The target is a cyclophilin-like domain-containing protein from Bacteroidota.

Here is its sequence: MSQDPQKATEVILKVGEKKFKAKFNNSTTAKDVLSKLPYTVNLDQYEFDYCGIIPAPLAFDEADKHNGWTNGDICLADNYFTILYAGEEQSASHTGLIKIGEVEDKNQLSEIKNLGSNIRLTVSSSI

And here is our starting nanobody, numbered sequentially along the chain: EVQLVESGGGLVQPGGSLTLSCAASGFTISNYRLAWYRQAPGKKRELVAYITPSGSTYYMKSVKGRFTISRDNAKNSVYLQMNSLRAEDTAVYYCAAGGSVVSVDYWGQGTLVTVSS

This is the structural model for those sequences.
Amino acid sequence: MSQDPQKATEVILKVGEKKFKAKFNNSTTAKDVLSKLPYTVNLDQYEFDYCGIIPAPLAFDEADKHNGWTNGDICLADNYFTILYAGEEQSASHTGLIKIGEVEDKNQLSEIKNLGSNIRLTVSSSI
Amino acid sequence: EVQLVESGGGLVQPGGSLTLSCAASGFTISNYRLAWYRQAPGKKRELVAYITPSGSTYYMKSVKGRFTISRDNAKNSVYLQMNSLRAEDTAVYYCAAGGSVVSVDYWGQGTLVTVSS
Repeated sequence: MSQDPQKATEVILKVGEKKFKAKFNNSTTAKDVLSKLPYTVNLDQYEFDYCGIIPAPLAFDEADKHNGWTNGDICLADNYFTILYAGEEQSASHTGLIKIGEVEDKNQLSEIKNLGSNIRLTVSSSI
Repeated sequence: EVQLVESGGGLVQPGGSLTLSCAASGFTISNYRLAWYRQAPGKKRELVAYITPSGSTYYMKSVKGRFTISRDNAKNSVYLQMNSLRAEDTAVYYCAAGGSVVSVDYWGQGTLVTVSS
């Protein structure tokens, strides 16, 4: 099985003193966020994700929109930044998602879900 | 079984008030975005208001200042206080819950609100 060439950029998701590794893909939106590191967004806890309105519009390509997610995905959905930690089994009806990255260690998703009802997320360089 | 059950609809005169209630069963609303939608005859369903798990709210332009959405997690319920009702508010109102903001996961069956003399 050949490995598809893919550019991925390691980032750190910071919430208070907690840090989680993630990797961002090479989508137009992911590149825009990476150009703005450290990138801070306030997120509210939902059943399936941490989600919050982005502070300013992010670049995107309509061709990158897709339906559904895999748990661990980090997406732009309209004007919302989201970390999706649950609900993949019923996600197919959710449309317009642009995947920009994913949490590297999926065993951390239960810890991420329990970070609190409102969090300030900072995406920062791993370097 | 997941259910959202609306109540409180009815006939009211212009300028009057109604409170809609929505009781959830089969799941806990605490981490859900809760919303009211409405659909007038011959029109598409439209978002009226939502409230997030943290209590942040949104209202469509035509109802802002007249309608108030609230949630009571202990009673597993969401409410819509409707004041200064107008004929244009006549619609079937639907309670909705989403585990993410990108779409609705659960719908109620609706309650009719009629605003007329």

Every structure we discuss is a computed model, and every binding outcome is a prediction rather than a measurement.

## Candidate 1: positions 31 and 52

We begin with N to D at position 31 and T to A at position 52. The binder's N31, in CDR1, rests against the target's Y46 and E47 and shares a backbone hydrogen bond with E47. Its T52, in CDR2, only grazes Y46.

The predicted outcome, with the starting design as our reference, is a large loss. No reliable binding arrangement emerges. Aspartate may be repelled by E47, but we cannot separate the edits.

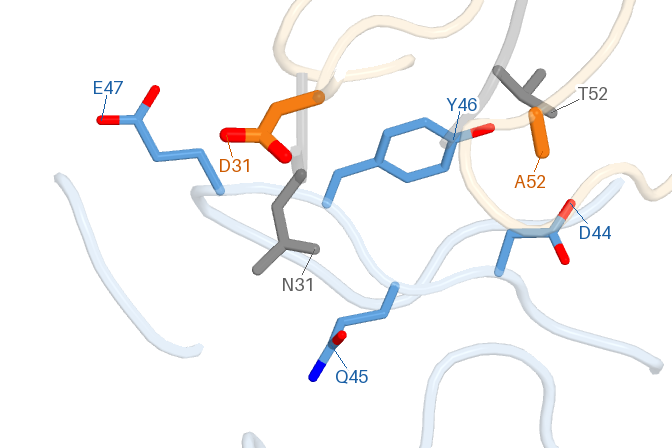
N to D at 31 and T to A at 52, old side chains gray and new orange, with target D44, Q45, Y46 and E47 in blue. Each close-up shows one of several predicted models, with close polar atoms joined by dashes; a bond that most other predictions lack is treated as absent in the text.

## Candidate 2: position 102

Now take V to W at position 102, in CDR3, where valine touches the target's A77.

After this edit, the binder is predicted to bind tighter. Tryptophan keeps A77, reaches the target's W69, Y80, L84, H94 and L97, and hydrogen bonds to D49. Its broad ring probably fills a largely hydrophobic space that valine leaves open. This becomes the reference.

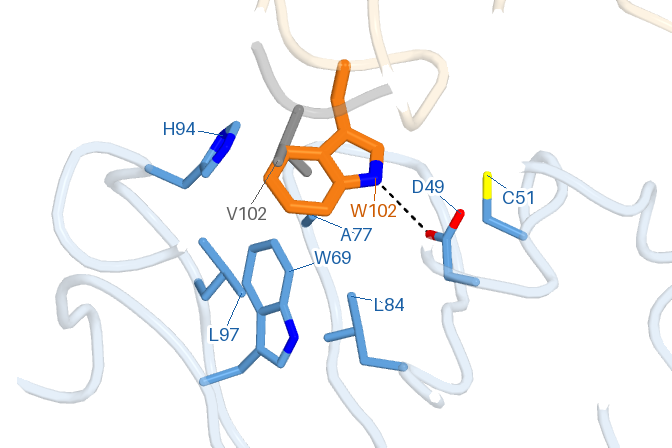
V to W at 102, among target D49, W69, A77, L84, H94 and L97.

## Candidate 3: position 101

Next door, we have V to P at position 101. This valine lies against the target's Y46, C51 and Y80.

With proline in place, the modeled binder appears to outbind the reference. It touches the same residues, so the contacts don't explain the gain. Proline restricts the backbone and may hold CDR3 in a suitable shape. We carry it forward with W102.

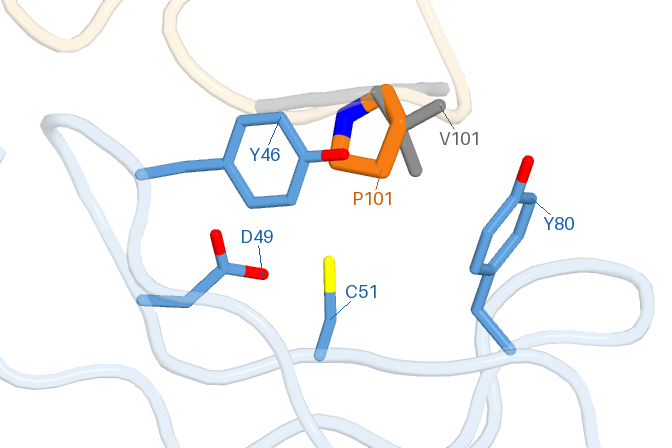
V to P at 101, beside target Y46, C51 and Y80.

## Candidate 4: positions 105 and 106

Here the edits are D to Y at position 105 and Y to Q at position 106, both in CDR3. The aspartate hydrogen bonds to the target's H94, while the original tyrosine just brushes its Q90.

When this pair is modeled, the complex is strongly destabilized, with no dependable placement for the binder. Losing the bond to H94 could matter, though either edit might be responsible.

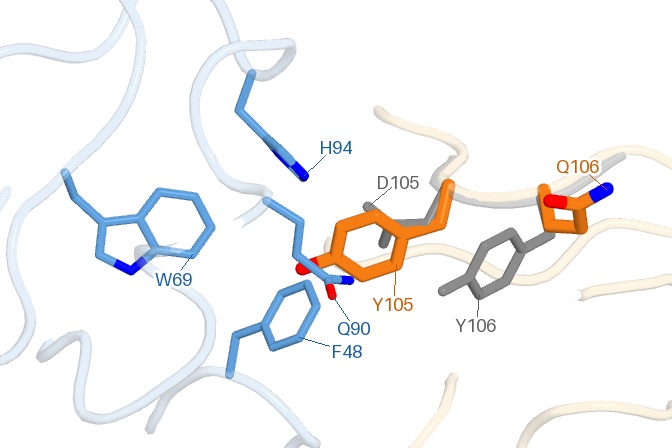
D to Y at 105 and Y to Q at 106, overlaid on the reference pose near target F48, Q90 and H94.

## Candidate 5: position 31

Consider N to Y at position 31, where asparagine contacts the target's Y46 and bonds to the backbone of its E47.

Against the reference, the computed outcome is a heavy loss. Tyrosine touches the target's Q45, Y46 and E47, and the binder's T52 and S54 gain hydrogen bonds to target D44. But the backbone bond at 31 disappears, along with those from binder G99 to target E47 and F48, and binder Y32 leaves E47. The bulky ring seems to shift the binder, at a cost the new contacts cannot repay.

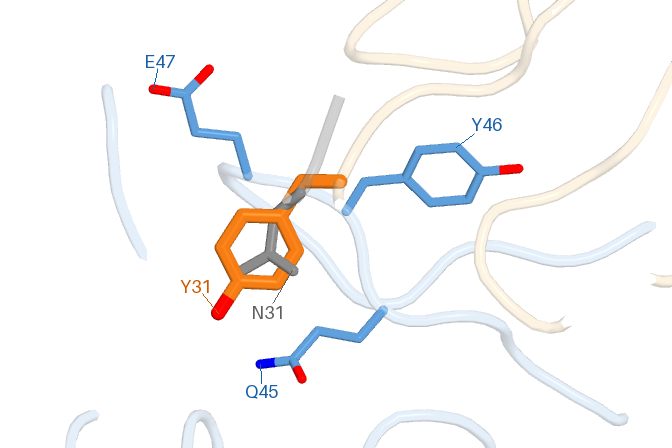
N to Y at 31, beside target Q45, Y46 and E47.

## Candidate 6: positions 99 and 100

In CDR3, we try G to M at position 99 and S to K at position 100. Glycine pairs its backbone with the target's E47 and F48, and serine hydrogen bonds to its D49.

After these edits, the binder is expected to bind far more loosely, and the model offers no trustworthy contacts. Lysine might look attractive beside an aspartate, but there may be too little room for one or both long side chains.

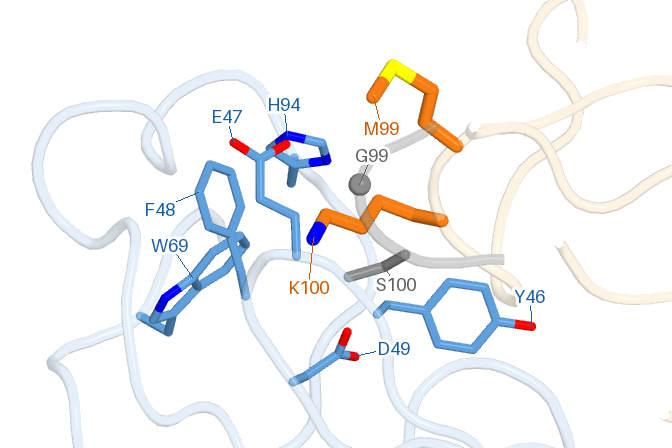
G to M at 99 and S to K at 100, near target E47, F48 and D49.

## Candidate 7: positions 99 and 105

This candidate combines G to Q at position 99 with D to T at position 105. The glycine bonds to the target's backbone at E47 and F48, and the aspartate to its H94.

With both in place, the binder is predicted to fall far short of the reference, and its position is uncertain. Glutamine could disturb the backbone pairing, or threonine could fail to reach H94. We cannot tell which matters.

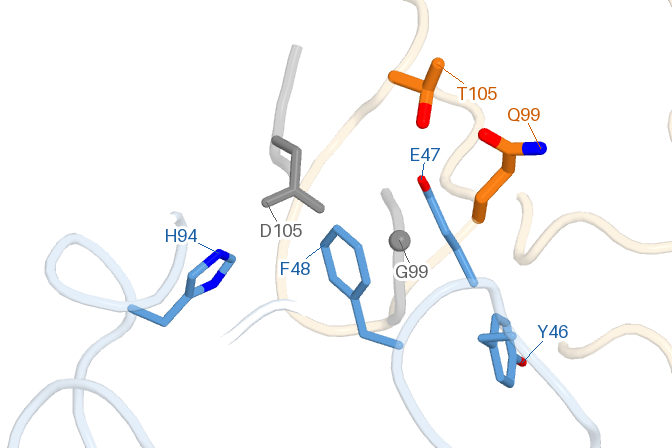
G to Q at 99 and D to T at 105, with target E47, F48 and H94.

## Candidate 8: position 105

What about D to Y at position 105 alone? Again we replace a hydrogen bond partner of the target's H94.

In the model, the complex is severely destabilized and has no convincing arrangement. So this edit does harm without any change at 106. A small, acidic side chain probably suits the histidine better than a large ring does.

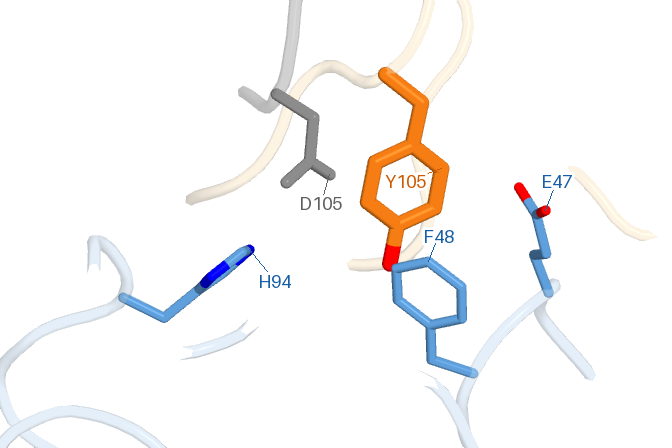
D to Y at 105, near target E47, F48 and H94.

## Candidate 9: positions 31 and 99

Now we pair N to Y at position 31 with G to K at position 99. Both original residues bond to the target's backbone at E47, and the glycine also at F48.

The predicted result is a large loss relative to the reference, with no binding geometry we can trust. Tyrosine at 31 is already damaging alone, so we learn little about lysine, except that it provides no rescue.

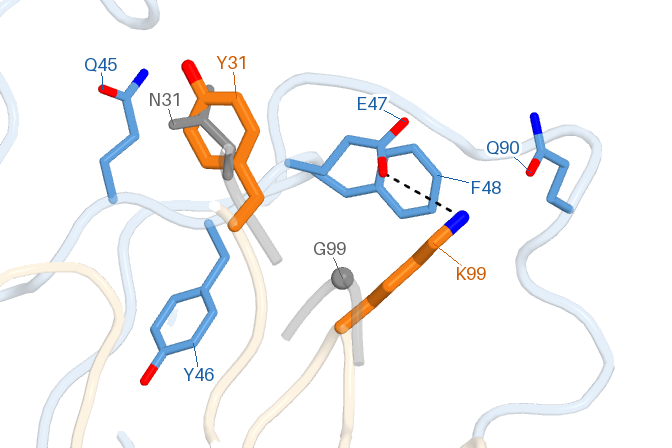
N to Y at 31 and G to K at 99, along target Q45, Y46, E47 and F48.

## Candidate 10: positions 52 and 54

Over in CDR2, the edits are T to N at position 52 and S to R at position 54. Threonine skims the target's Y46, and serine has no consistent partner.

After these edits, the binder is expected to hold on more tightly. N52 hydrogen bonds to the target's Y46, while R54 forms a salt bridge with target D44 and leans on S117. Longer polar side chains plausibly bridge a gap here, though neither edit can claim the credit alone. Both join the reference.

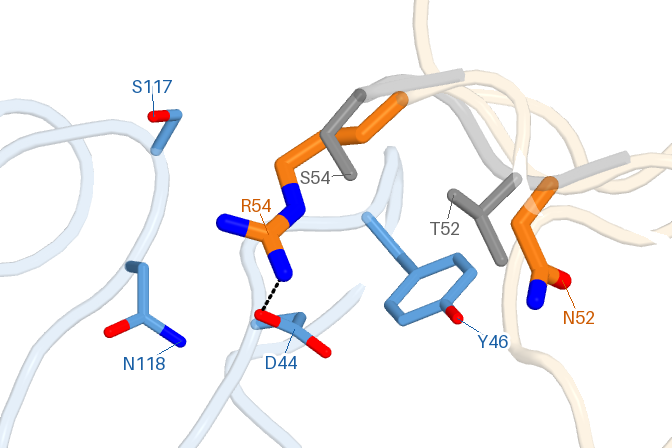
T to N at 52 and S to R at 54, with target D44, Y46 and S117.

## Candidate 11: position 100

Take S to G at position 100, where serine hydrogen bonds to the target's D49.

With glycine in place, the modeled binder underperforms the reference by a wide margin. The bond is gone, leaving only faint contact with the target's Y46 and D49. Serine's hydroxyl likely anchors the loop, and glycine may also make it floppier.

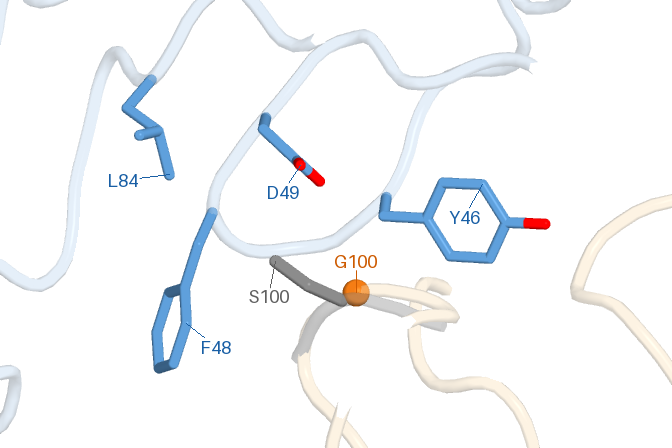
S to G at 100, near target Y46, F48 and D49.

## Candidate 12: positions 54 and 101

Here we have R to Q at position 54 and P to I at position 101. Arginine pairs with the target's D44 and touches its S117, while proline sits against its Y46, C51 and Y80.

When these edits are modeled, the complex is greatly destabilized. Glutamine touches D44 and bonds to the backbone of target Q45, but the salt bridge is lost. Isoleucine keeps proline's partners. Meanwhile, the binder's W102 loses its hydrogen bond to target D49 and its contact with W69 and Y80, settling against D49, C51 and T82 instead. The missing charge, a rearranged CDR3, or both could be responsible.

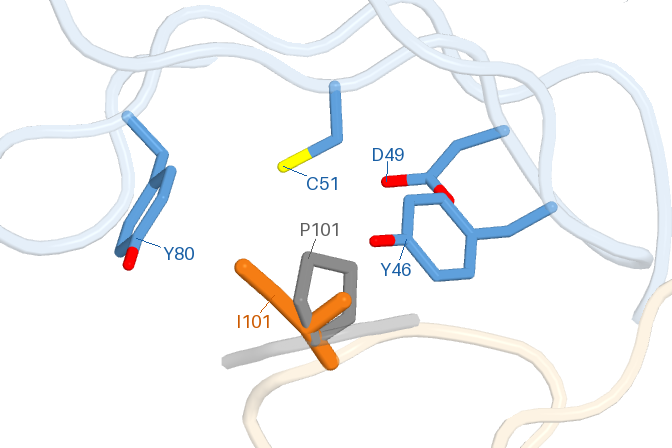
P to I at 101, beside target Y46, D49, C51 and Y80.

## Candidate 13: position 105

D to Y at position 105 returns on the current reference, where aspartate bonds to the target's H94 and also touches its F48.

The computed outcome is a steep loss, and the binder finds no well-defined placement. The changes in CDR2 apparently cannot compensate for this edit.

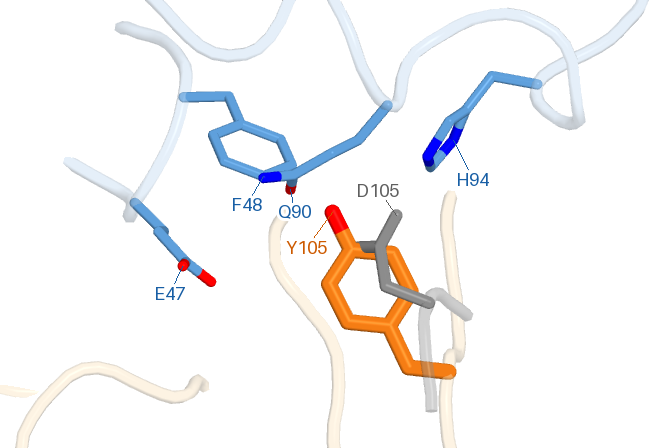
D to Y at 105, with target F48, Q90 and H94.

## Candidate 14: position 53

Now consider P to S at position 53. This CDR2 proline rests on the target's Y46.

After the edit, the binder is predicted to bind much more weakly. Serine still touches Y46 and adds a hydrogen bond to the backbone of target Q45, and the binder's R54 gains packing against target D44. Those contacts don't account for the loss. Perhaps proline's rigidity matters more than an extra bond.

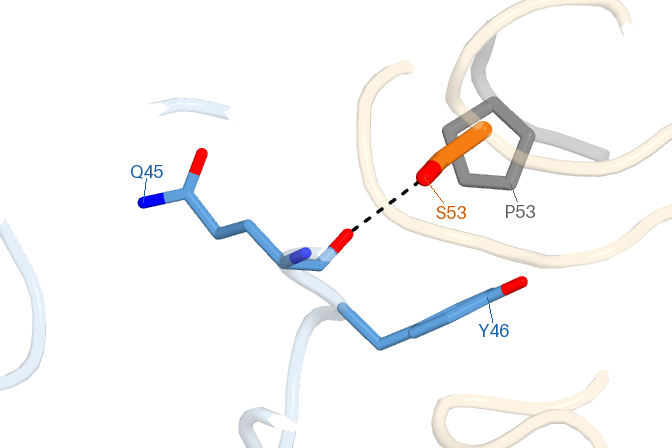
P to S at 53, beside target Q45 and Y46.

## Candidate 15: positions 100 and 104

This candidate carries S to V at position 100 and V to G at position 104. The serine bonds to the target's D49, while the binder's V104 makes no lasting target contact.

With both in place, the binder is predicted to trail the reference badly, and no clear binding mode appears. Valine lacks serine's hydroxyl, which fits what we saw with glycine at 100, but the edit at 104 could also loosen CDR3.

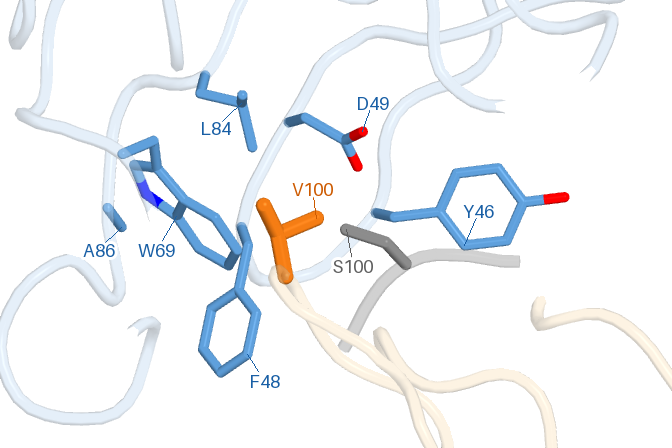
S to V at 100, overlaid on the reference pose near target Y46, F48 and D49.

## Candidate 16: position 53

Next is P to E at position 53, replacing the proline that lies against the target's Y46.

The modeled complex is sharply destabilized, leaving no contacts we can rely on. As with serine, losing the ring may unsettle CDR2. Glutamate also brings a negative charge toward the target's D44, which could add to the trouble.

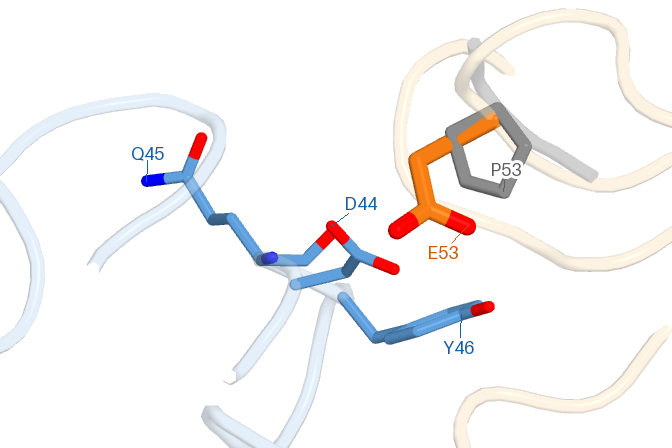
P to E at 53, overlaid on the reference pose beside target D44, Q45 and Y46.

## Candidate 17: position 32

In CDR1, we try Y to L at position 32, where tyrosine lies against the target's E47.

Compared with the reference, the predicted outcome is a large loss. Leucine still touches E47, so the contacts leave this unexplained. The flat aromatic ring may cover E47 better or help support the binder's loops.

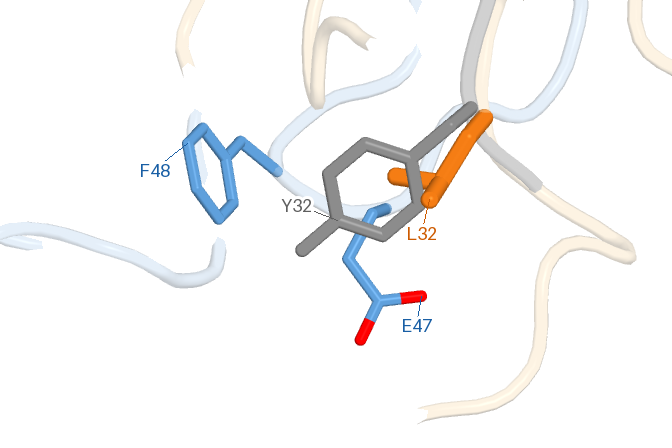
Y to L at 32, near target E47 and F48.

## What this target wants

The best design overall is candidate 10, predicted to bind far better than the start. It carries T to N at position 52, S to R at position 54, V to P at position 101 and V to W at position 102.

Here is its sequence: EVQLVESGGGLVQPGGSLTLSCAASGFTISNYRLAWYRQAPGKKRELVAYINPRGSTYYMKSVKGRFTISRDNAKNSVYLQMNSLRAEDTAVYYCAAGGSPWSVDYWGQGTLVTVSS

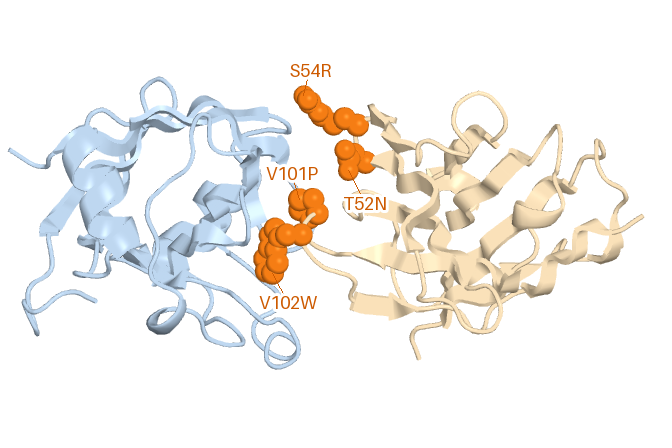
The final complex, with the target pale blue, the binder pale orange and side chains that differ from the start as orange spheres.

So what do the predictions favor? In CDR3, they favor a large aromatic residue, tryptophan, at 102, among the target's W69, A77, Y80, H94 and L97, with a rigid proline before it. They favor keeping serine at 100 for the target's D49 and aspartate at 105 for its H94.

They also favor preserving the backbone bonds from the binder's N31 to target E47, and from its G99 to target E47 and F48. Glycine looks safest at 99, although it is never edited alone. Tyrosine is preferred to leucine at 32.

In CDR2, the preferred combination is a hydrogen-bonding asparagine at 52 and a proline at 53, both against the target's Y46, with a positively charged arginine at 54 facing its D44.

The predictions argue against tyrosine at 31 or 105, against giving up the hydroxyl at 100 or the proline at 53, and, more tentatively, against new negative charges near the target's D44 and E47. Added contacts appear to pay off when the backbone pairing and loop shapes stay intact.